Engineer: The target is a MarR family transcriptional regulator from Streptomyces, possibly just one domain of it: MDFTLTPGEEAVVRHLAALLRAGTPPTDNDLADELGEEVRPLLQSLLEKGWLVVDDTRTLTLSVIARAAVSDGTDTEGPRP

The starting design is a 68-residue minibinder: SEEAEAILDWLRREGDDDVVEEILAAARRGGSKRDFRRIMRKFERRHPERAFVALGLAYALFAYLVLQ

A model of the two together, with the target as the first chain:
């Protein structure tokens, strides 16, 4: 399984993480409206690489790998104010 | 597991073998997140351009090894 991300894919993961932190989980259509239609193949690639997860409502979330990556080593599992 | 092996293969190709061995040793000891974070901080200093992917993969590997 190839885990390598392009710069564009990394930017999408970081952007999605910011939206999720703000409490507004987007759909693929929301991201395409915001970032352009060229994001759709990036989202598909990220889903196939196991970086993103999509549910029955088309809402995108981060996998464990992606959540760890965007934390940049900052621990978010602990109860930290 | 098959995911853990794929992660190890990637880290050996794109990262440092000594960091991989440190992660495995820490996991076998039942090491804390503090030990893991200390190891990954070294990697981030050496390879900041790959830190994003490597950190995510190493955390997932640690969770697989410690929580299983």
């Amino acid at each position: 399984m190839d885990f390598t991300l392009t710069p564009g894919e990394e930017a999408v993961v970081r952007h999605l993480a910011a939206l999720l932190r703000a409490g507004t989980p987007p759909t693929d259509n929301d991201l395409a409206d915001e970032l352009g239609e060229e994001v759709r193949p990036l989202l598909q690639s990220l889903l196939e690489k196991g970086w993103l997860v999509v549910d029955d409502t088309r809402t995108l979330t981060l996998s464990v790998i992606a959540r760890a990556a965007v934390s940049d080593g900052t621990d978010t599992e602990g109860p930290r104010p | 597991s098959e995911e853990a092996e794929a992660i190890l293969d990637w880290l050996r190709r794109e990262g440092d073998d000594d960091v991989v061995e440190e992660i495995l040793a820490a996991a076998r000891r039942g090491g804390s997140k503090r030990d893991f974070r200390r190891i990954m901080r070294k990697f981030e200093r050496r390879h900041p351009e790959r830190a994003f992917v490597a950190l995510g993969l190493a955390y997932a590997l640690f969770a697989y090894l410690v929580l299983q």

What does the site look like?

Analyst: The target's helices contribute E10, V13, R14, V64, I65, A68, A69 and V70. Its loops supply the N-terminal stretch M1, D2, F3, T4 and L5, along with W51, S71 and T76. All structures here are computed, and each effect comes from comparing predicted interfaces rather than from measurement.

Engineer: Each mutant is built on and compared with the best design so far, the incumbent. The starting design has no reliable placement on the target, so its W10, in helix 1, has no assignable contacts. Is this binder improved by W10F?

Analyst: It appears not; predicted binding worsens. The mutant has no reliable placement either, so contacts cannot explain the difference. W10 stays.

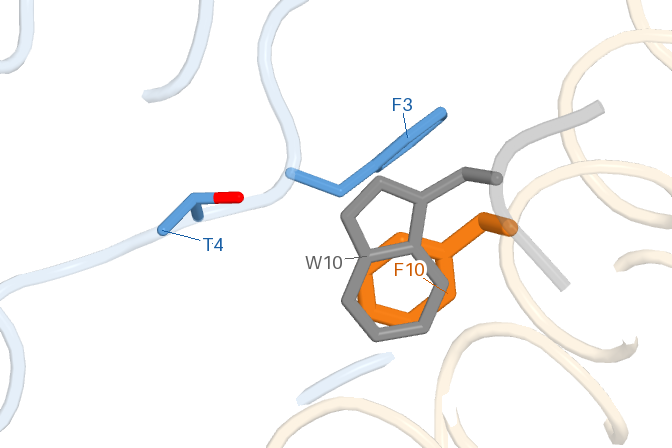
W10F near target F3 and T4, with the old side chain gray, the new one orange and target residues blue, as in all close-ups. The close-ups each come from a single predicted structure, whose polar contacts are dashed; a bond that most other predictions lack is treated as absent in the text.

Engineer: Binder L55, in helix 4, likewise has no assignable partners. Does L55K make this a weaker binder?

Analyst: No, a stronger one in the prediction, and it becomes the incumbent. The binder now takes a definite position, with K55 against target A69 and hydrogen-bonded to the backbone of target S71. Lysine probably suits this spot because it combines a nonpolar stem with a hydrogen-bond donor that leucine lacks.

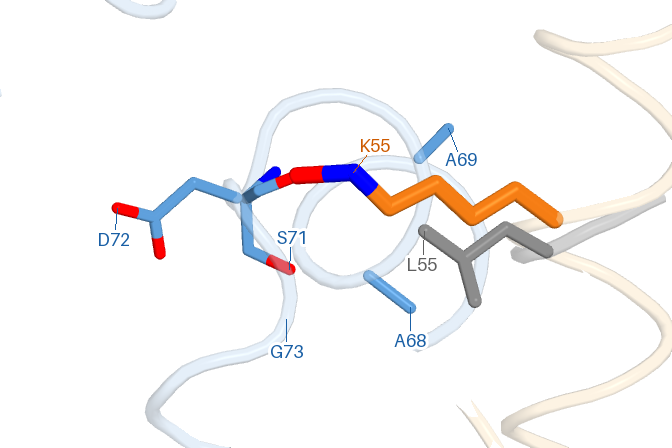
L55K beside target A68, A69, S71, D72 and G73.

Engineer: Binder F52, in helix 4, nestles among target L5, E10, V13, R14, W51, A69 and V70. What is the net effect of F52L?

Analyst: A large net loss in predicted binding, so F52 stays. The mutant no longer docks convincingly. Leucine is still hydrophobic, but it probably cannot fill this pocket as the broad, flat ring does.

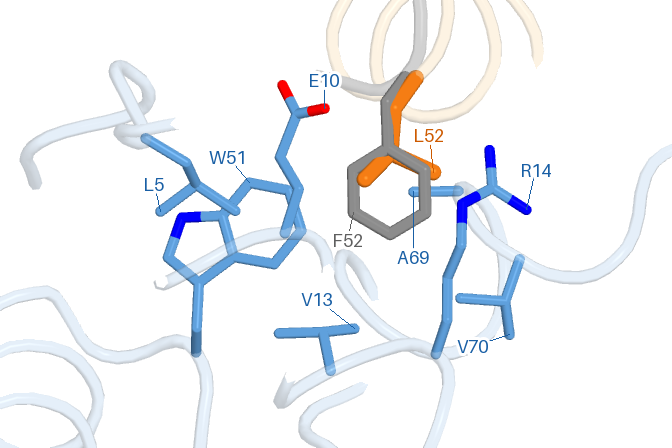
F52L among target L5, V13, R14, W51 and V70.

Engineer: Binder E3, in helix 1, makes no consistent contact with the target. Before I put E3M on the order sheet, does it hurt binding?

Analyst: No, it is actually predicted to help, and it is carried forward. M3 lies against target M1 and F3. A flexible nonpolar chain plausibly suits those greasy neighbours better than a charged carboxylate.

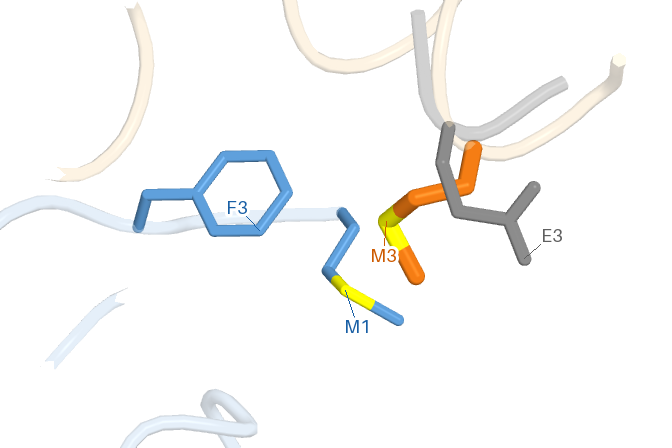
E3M beside target M1 and F3.

Engineer: Binder R37, in helix 3, touches target G73, while F52 occupies the pocket by target W51. Predict the consequence of R37W+F52Y for target engagement.

Analyst: Probably much weaker engagement, and neither mutation is kept. No dependable arrangement of the complex emerges. Tyrosine's hydroxyl may be unwelcome in the pocket, but this pair cannot separate that from the effect of the bulky tryptophan.

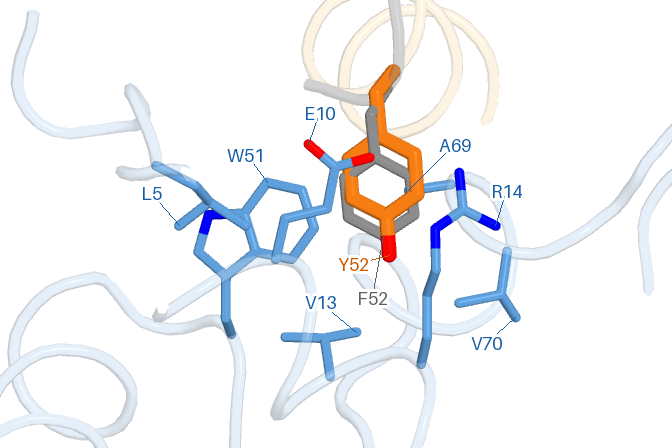
F52Y among target L5, E10, V13, R14 and W51.

Engineer: Binder M3 touches target M1 and F3, and R50, in the loop before helix 4, has no regular partner. Is this binder improved by M3L+R50Q?

Analyst: It appears so in the prediction, and this mutant takes over. L3 retains only target F3, Q50 grazes target T4, and binder L67 picks up target P81. These contacts don't reveal which mutation is responsible.

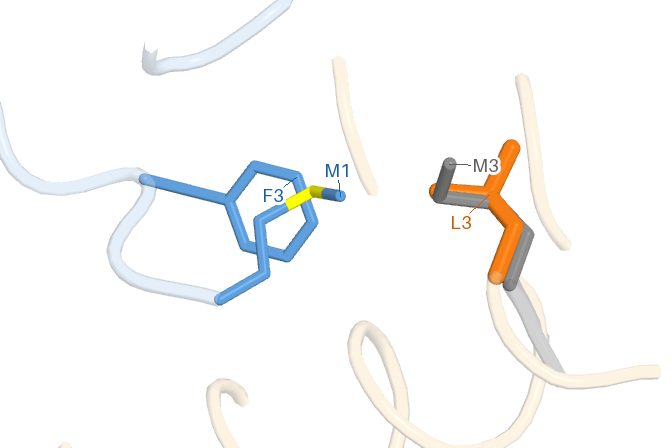
M3L beside target M1 and F3.

Engineer: In binder helix 1, W10 rests on target F3 and hydrogen-bonds to target T4, while E14 has no lasting contact. Does W10F+E14Q make this a weaker binder?

Analyst: No, a stronger one as modelled, and both mutations are kept. F10 touches target D2, F3 and T4, while Q14 still lacks a partner. Binder L3 reaches target I65, and Q50 settles against target T4 and hydrogen-bonds to the backbone of target L5. Binder K33 and L67 lose target T76 and P81, respectively.

The smaller ring may let the target's N-terminus seat more closely. However, W10F alone is unfavourable in the starting design, so the gain could depend on E14Q or on the mutations already adopted.

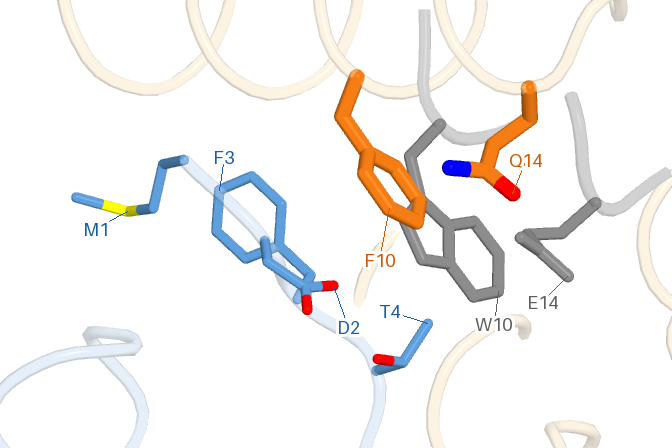
W10F+E14Q with target M1, D2, F3 and T4.

Engineer: Binder I7, in helix 1, also leans on target F3. What is the net effect when the incumbent takes I7V?

Analyst: A large net loss in computed binding, so I7 remains. V7 still touches target F3, but the binder shifts. Its L3 loses target I65 and its F10 loses target D2 and T4, while its Y59 gains target V64. Isoleucine's extra carbon seems to help hold helix 1 in register.

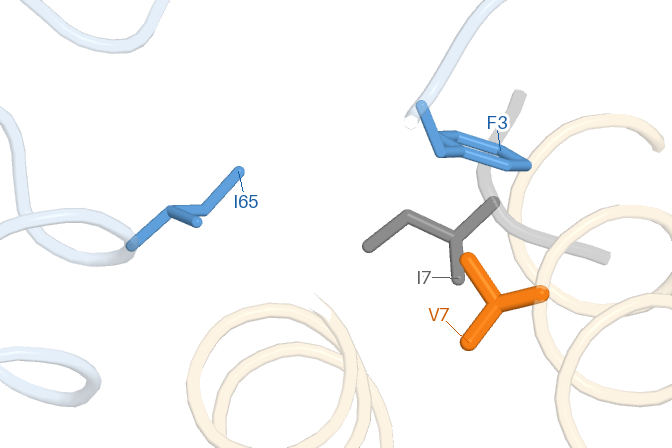
I7V near target F3 and I65.

Engineer: Next to F52 in its pocket, binder V53 contacts target F3, T4, L5 and W51. Before I order F52W+V53W, does it hurt binding?

Analyst: Yes, predicted binding suffers badly, and the incumbent stands. The mutant finds no clear seat on the target. Adjacent tryptophans probably overcrowd this patch, though neither can be blamed individually.

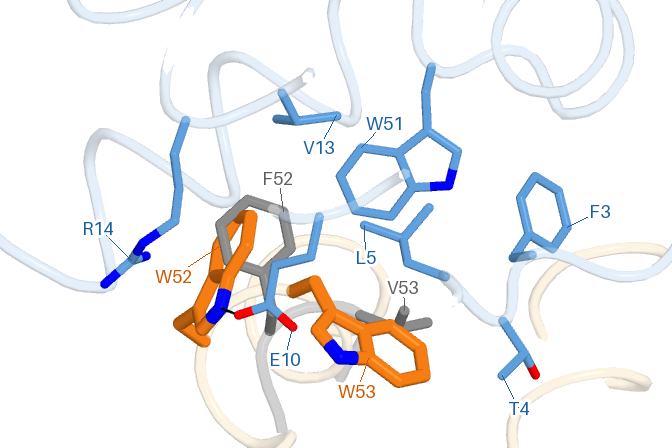
F52W+V53W with target F3, T4, L5, V13 and W51.

Engineer: Binder A6, in helix 1, touches target F3, and F52 has its usual pocket contacts. Predict the consequence of A6V+F52Y.

Analyst: Probably far weaker engagement, so the pair is dropped. The binding geometry becomes uncertain. Branched valine could crowd target F3, but F52Y is common to this pair and R37W+F52Y, and might account for both losses.

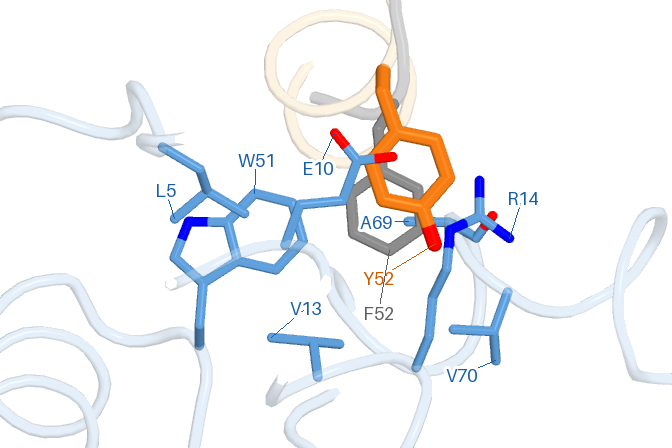
F52Y laid onto the earlier design's pose, among target L5, V13, R14 and W51.

Engineer: Is the binder improved by F52Y alone, which adds just a hydroxyl to the ring lying among target L5, V13 and W51?

Analyst: It appears not; predicted binding worsens sharply, and F52 stays. Again there is no trustworthy placement. The pocket probably lacks either room or a hydrogen-bond partner for the hydroxyl. Since F52Y is so costly alone, the earlier pairs say little about R37W or A6V.

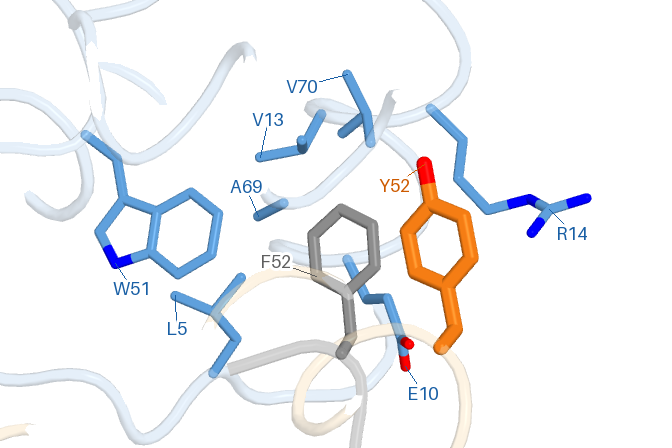
F52Y surrounded by target L5, V13, W51, A69 and V70.

Engineer: Binder loop residue Q50 sits against target T4 and hydrogen-bonds to the backbone of target L5. Does Q50H make this a weaker binder?

Analyst: Yes, much weaker in the prediction, so Q50 is retained. The complex loses its defined arrangement. Histidine can form hydrogen bonds too, but its rigid ring may not reach the backbone as glutamine's flexible amide does.

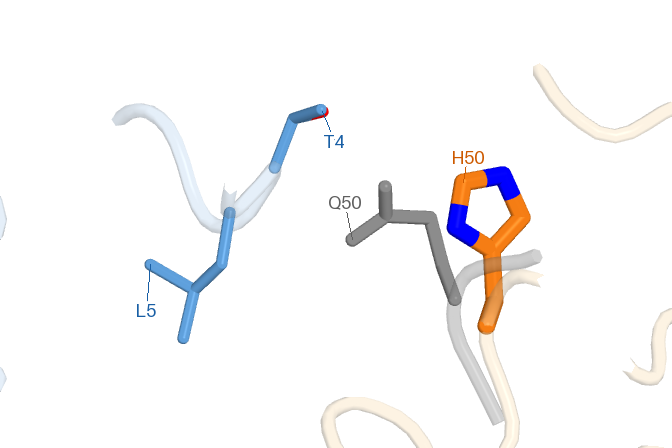
Q50H beside target T4 and L5.

Engineer: Binder I7 contacts target F3, and L57, in helix 4, contacts target F3 and I65. What is the net effect of I7E+L57F?

Analyst: A heavy net loss in modelled binding, and neither is adopted. The mutant cannot be placed with confidence. A charge beside target F3 and a larger side chain in a snug space are both plausible causes, but they are not separated here.

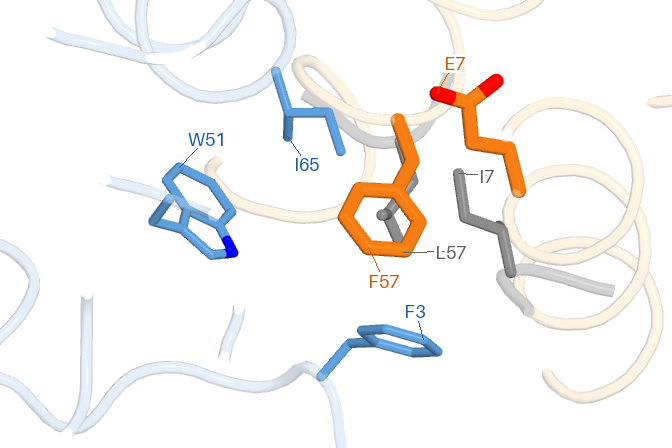
I7E+L57F near target F3, W51 and I65.

Engineer: Back to binder Q50, with its hold on target T4 and the L5 backbone. Before Q50W goes on the order sheet, does it hurt binding?

Analyst: Yes, binding is expected to suffer greatly, and glutamine stays. No convincing docking remains. As with histidine, a ring probably cannot reproduce the amide's hydrogen-bond geometry, and tryptophan adds considerable bulk.

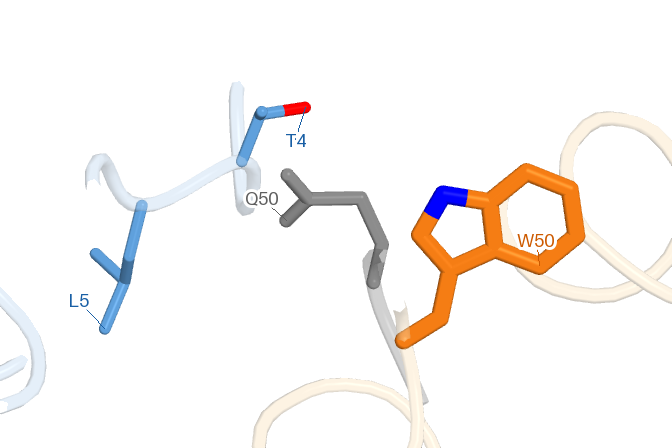
Q50W beside target T4 and L5.

Engineer: Binder A6 and L57 both touch target F3, with L57 also on target I65. Predict the consequence of A6Y+L57H.

Analyst: Probably much weaker engagement, leaving the incumbent in place. The mutant has no settled position. Tyrosine may be too large for alanine's space, and histidine too polar for leucine's; either or both could be responsible.

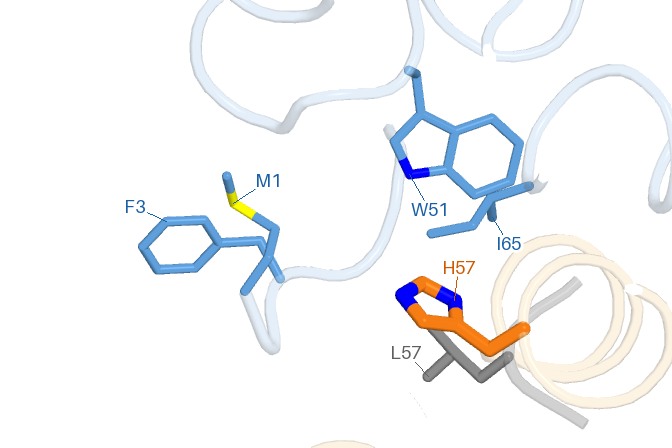
L57H near target M1, F3, W51 and I65.

Engineer: Binder L3 now touches target F3 and I65. Is the binder improved by L3M, which restores methionine?

Analyst: It appears so; predicted binding strengthens, and this becomes the incumbent. M3 touches the same target residues, so the contacts don't explain the gain, though an unbranched chain may fit between them more easily. This hints that R50Q drives the benefit of M3L+R50Q, although the surrounding sequence differs.

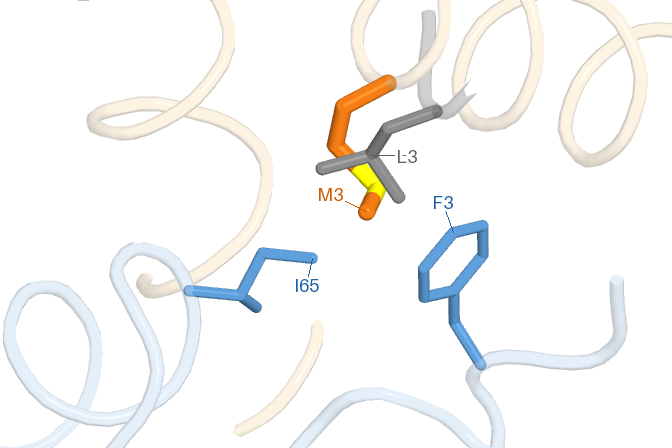
L3M beside target F3 and I65.

Engineer: With M3 in place, binder I7 still rests on target F3. Does I7V make this version a weaker binder?

Analyst: Yes, far weaker as computed, so I7 is kept. This time the mutant has no reliable placement at all. A large loss in both backgrounds suggests that packing around target F3 needs isoleucine's full length.

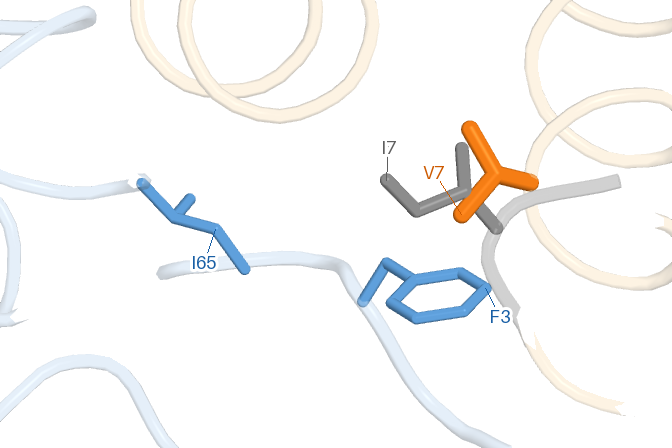
I7V with target F3 and I65.

Engineer: Binder K55 lies against target A69 and now hydrogen-bonds to the backbones of both A69 and S71. What is the net effect of K55H?

Analyst: A net loss in predicted binding, so lysine stays. H55 touches target D72 instead, without those hydrogen bonds. Lysine probably offers a combination of reach and hydrogen bonding that neither histidine nor the original leucine can match.

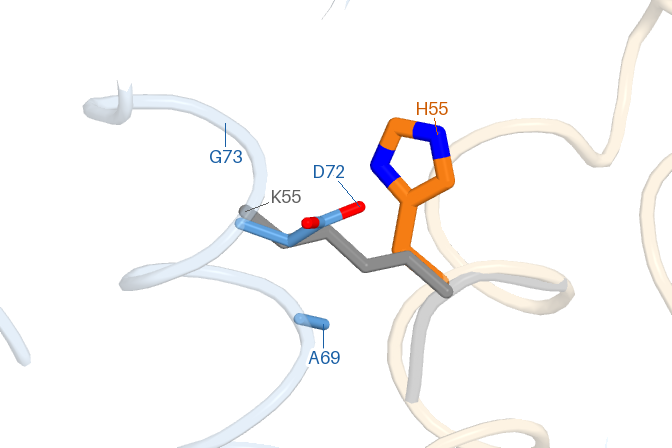
K55H near target A69, D72 and G73, with the old binder laid onto the new pose.

Engineer: Binder F10 covers target D2, F3 and T4. Before I order F10N, does it hurt binding?

Analyst: Yes, modelled binding suffers severely, and F10 remains. N10 keeps only target F3. Binder M3 also loses target I65, Q50 loses its packing against target T4, and binder R13 loses a hydrogen bond to the backbone of target M1. A small polar side chain probably gives the target's N-terminus too little surface to lie on.

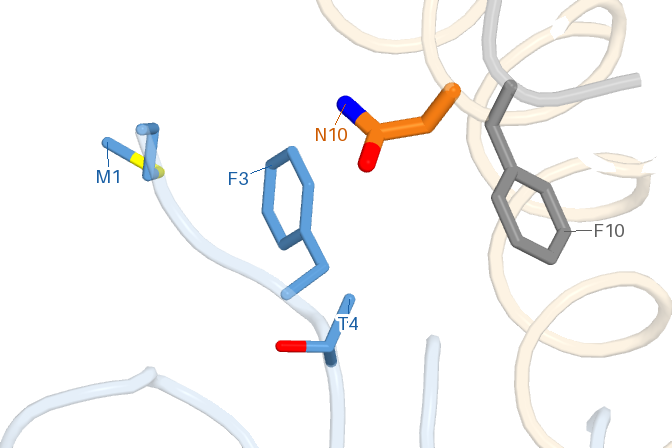
F10N near target M1, F3 and T4, with the old binder laid onto the new pose.

Engineer: Which design ranks best overall?

Analyst: The one carrying E3M+W10F+E14Q+R50Q+L55K. It is predicted to bind far better than the starting design, with a confidently modelled interface. Its sequence is: SEMAEAILDFLRRQGDDDVVEEILAAARRGGSKRDFRRIMRKFERRHPEQAFVAKGLAYALFAYLVLQ

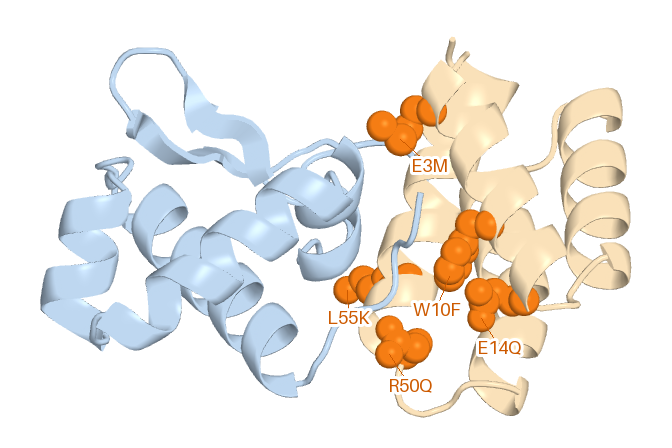
The whole final complex, with the target pale blue, the binder pale orange and the side chains that differ from the start as orange spheres.

Engineer: What does this target want from a binder?

Analyst: The predictions favor two interlocking hydrophobic contacts. In one, binder F52 fills the pocket around target L5, V13, W51 and V70, where phenylalanine is strongly preferred to leucine or tyrosine. In the other, the binder encloses target F3 with M3, A6, I7, F10, V53 and L57. Single mutations support methionine at 3, isoleucine at 7 and an aromatic ring over a small amide at 10. The case for keeping A6, V53 and L57 compact and nonpolar is less certain, because they change only in pairs.

Around that core, the predictions favor flexible polar side chains that reach the target's backbone: binder Q50 to target L5, and binder K55 to target A69 and S71. Binder R13 does the same at target M1, and binder Y59, A60 and Y64 extend the packing over target A68, I65 and V64, respectively, though none of those binder positions is varied.

The changes to avoid, by these predictions, are shrinking or hydroxylating the binder's ring at 52, shortening the side chain at 7, making 10 small and polar, and replacing the flexible hydrogen-bonding chains at 50 and 55 with rigid rings.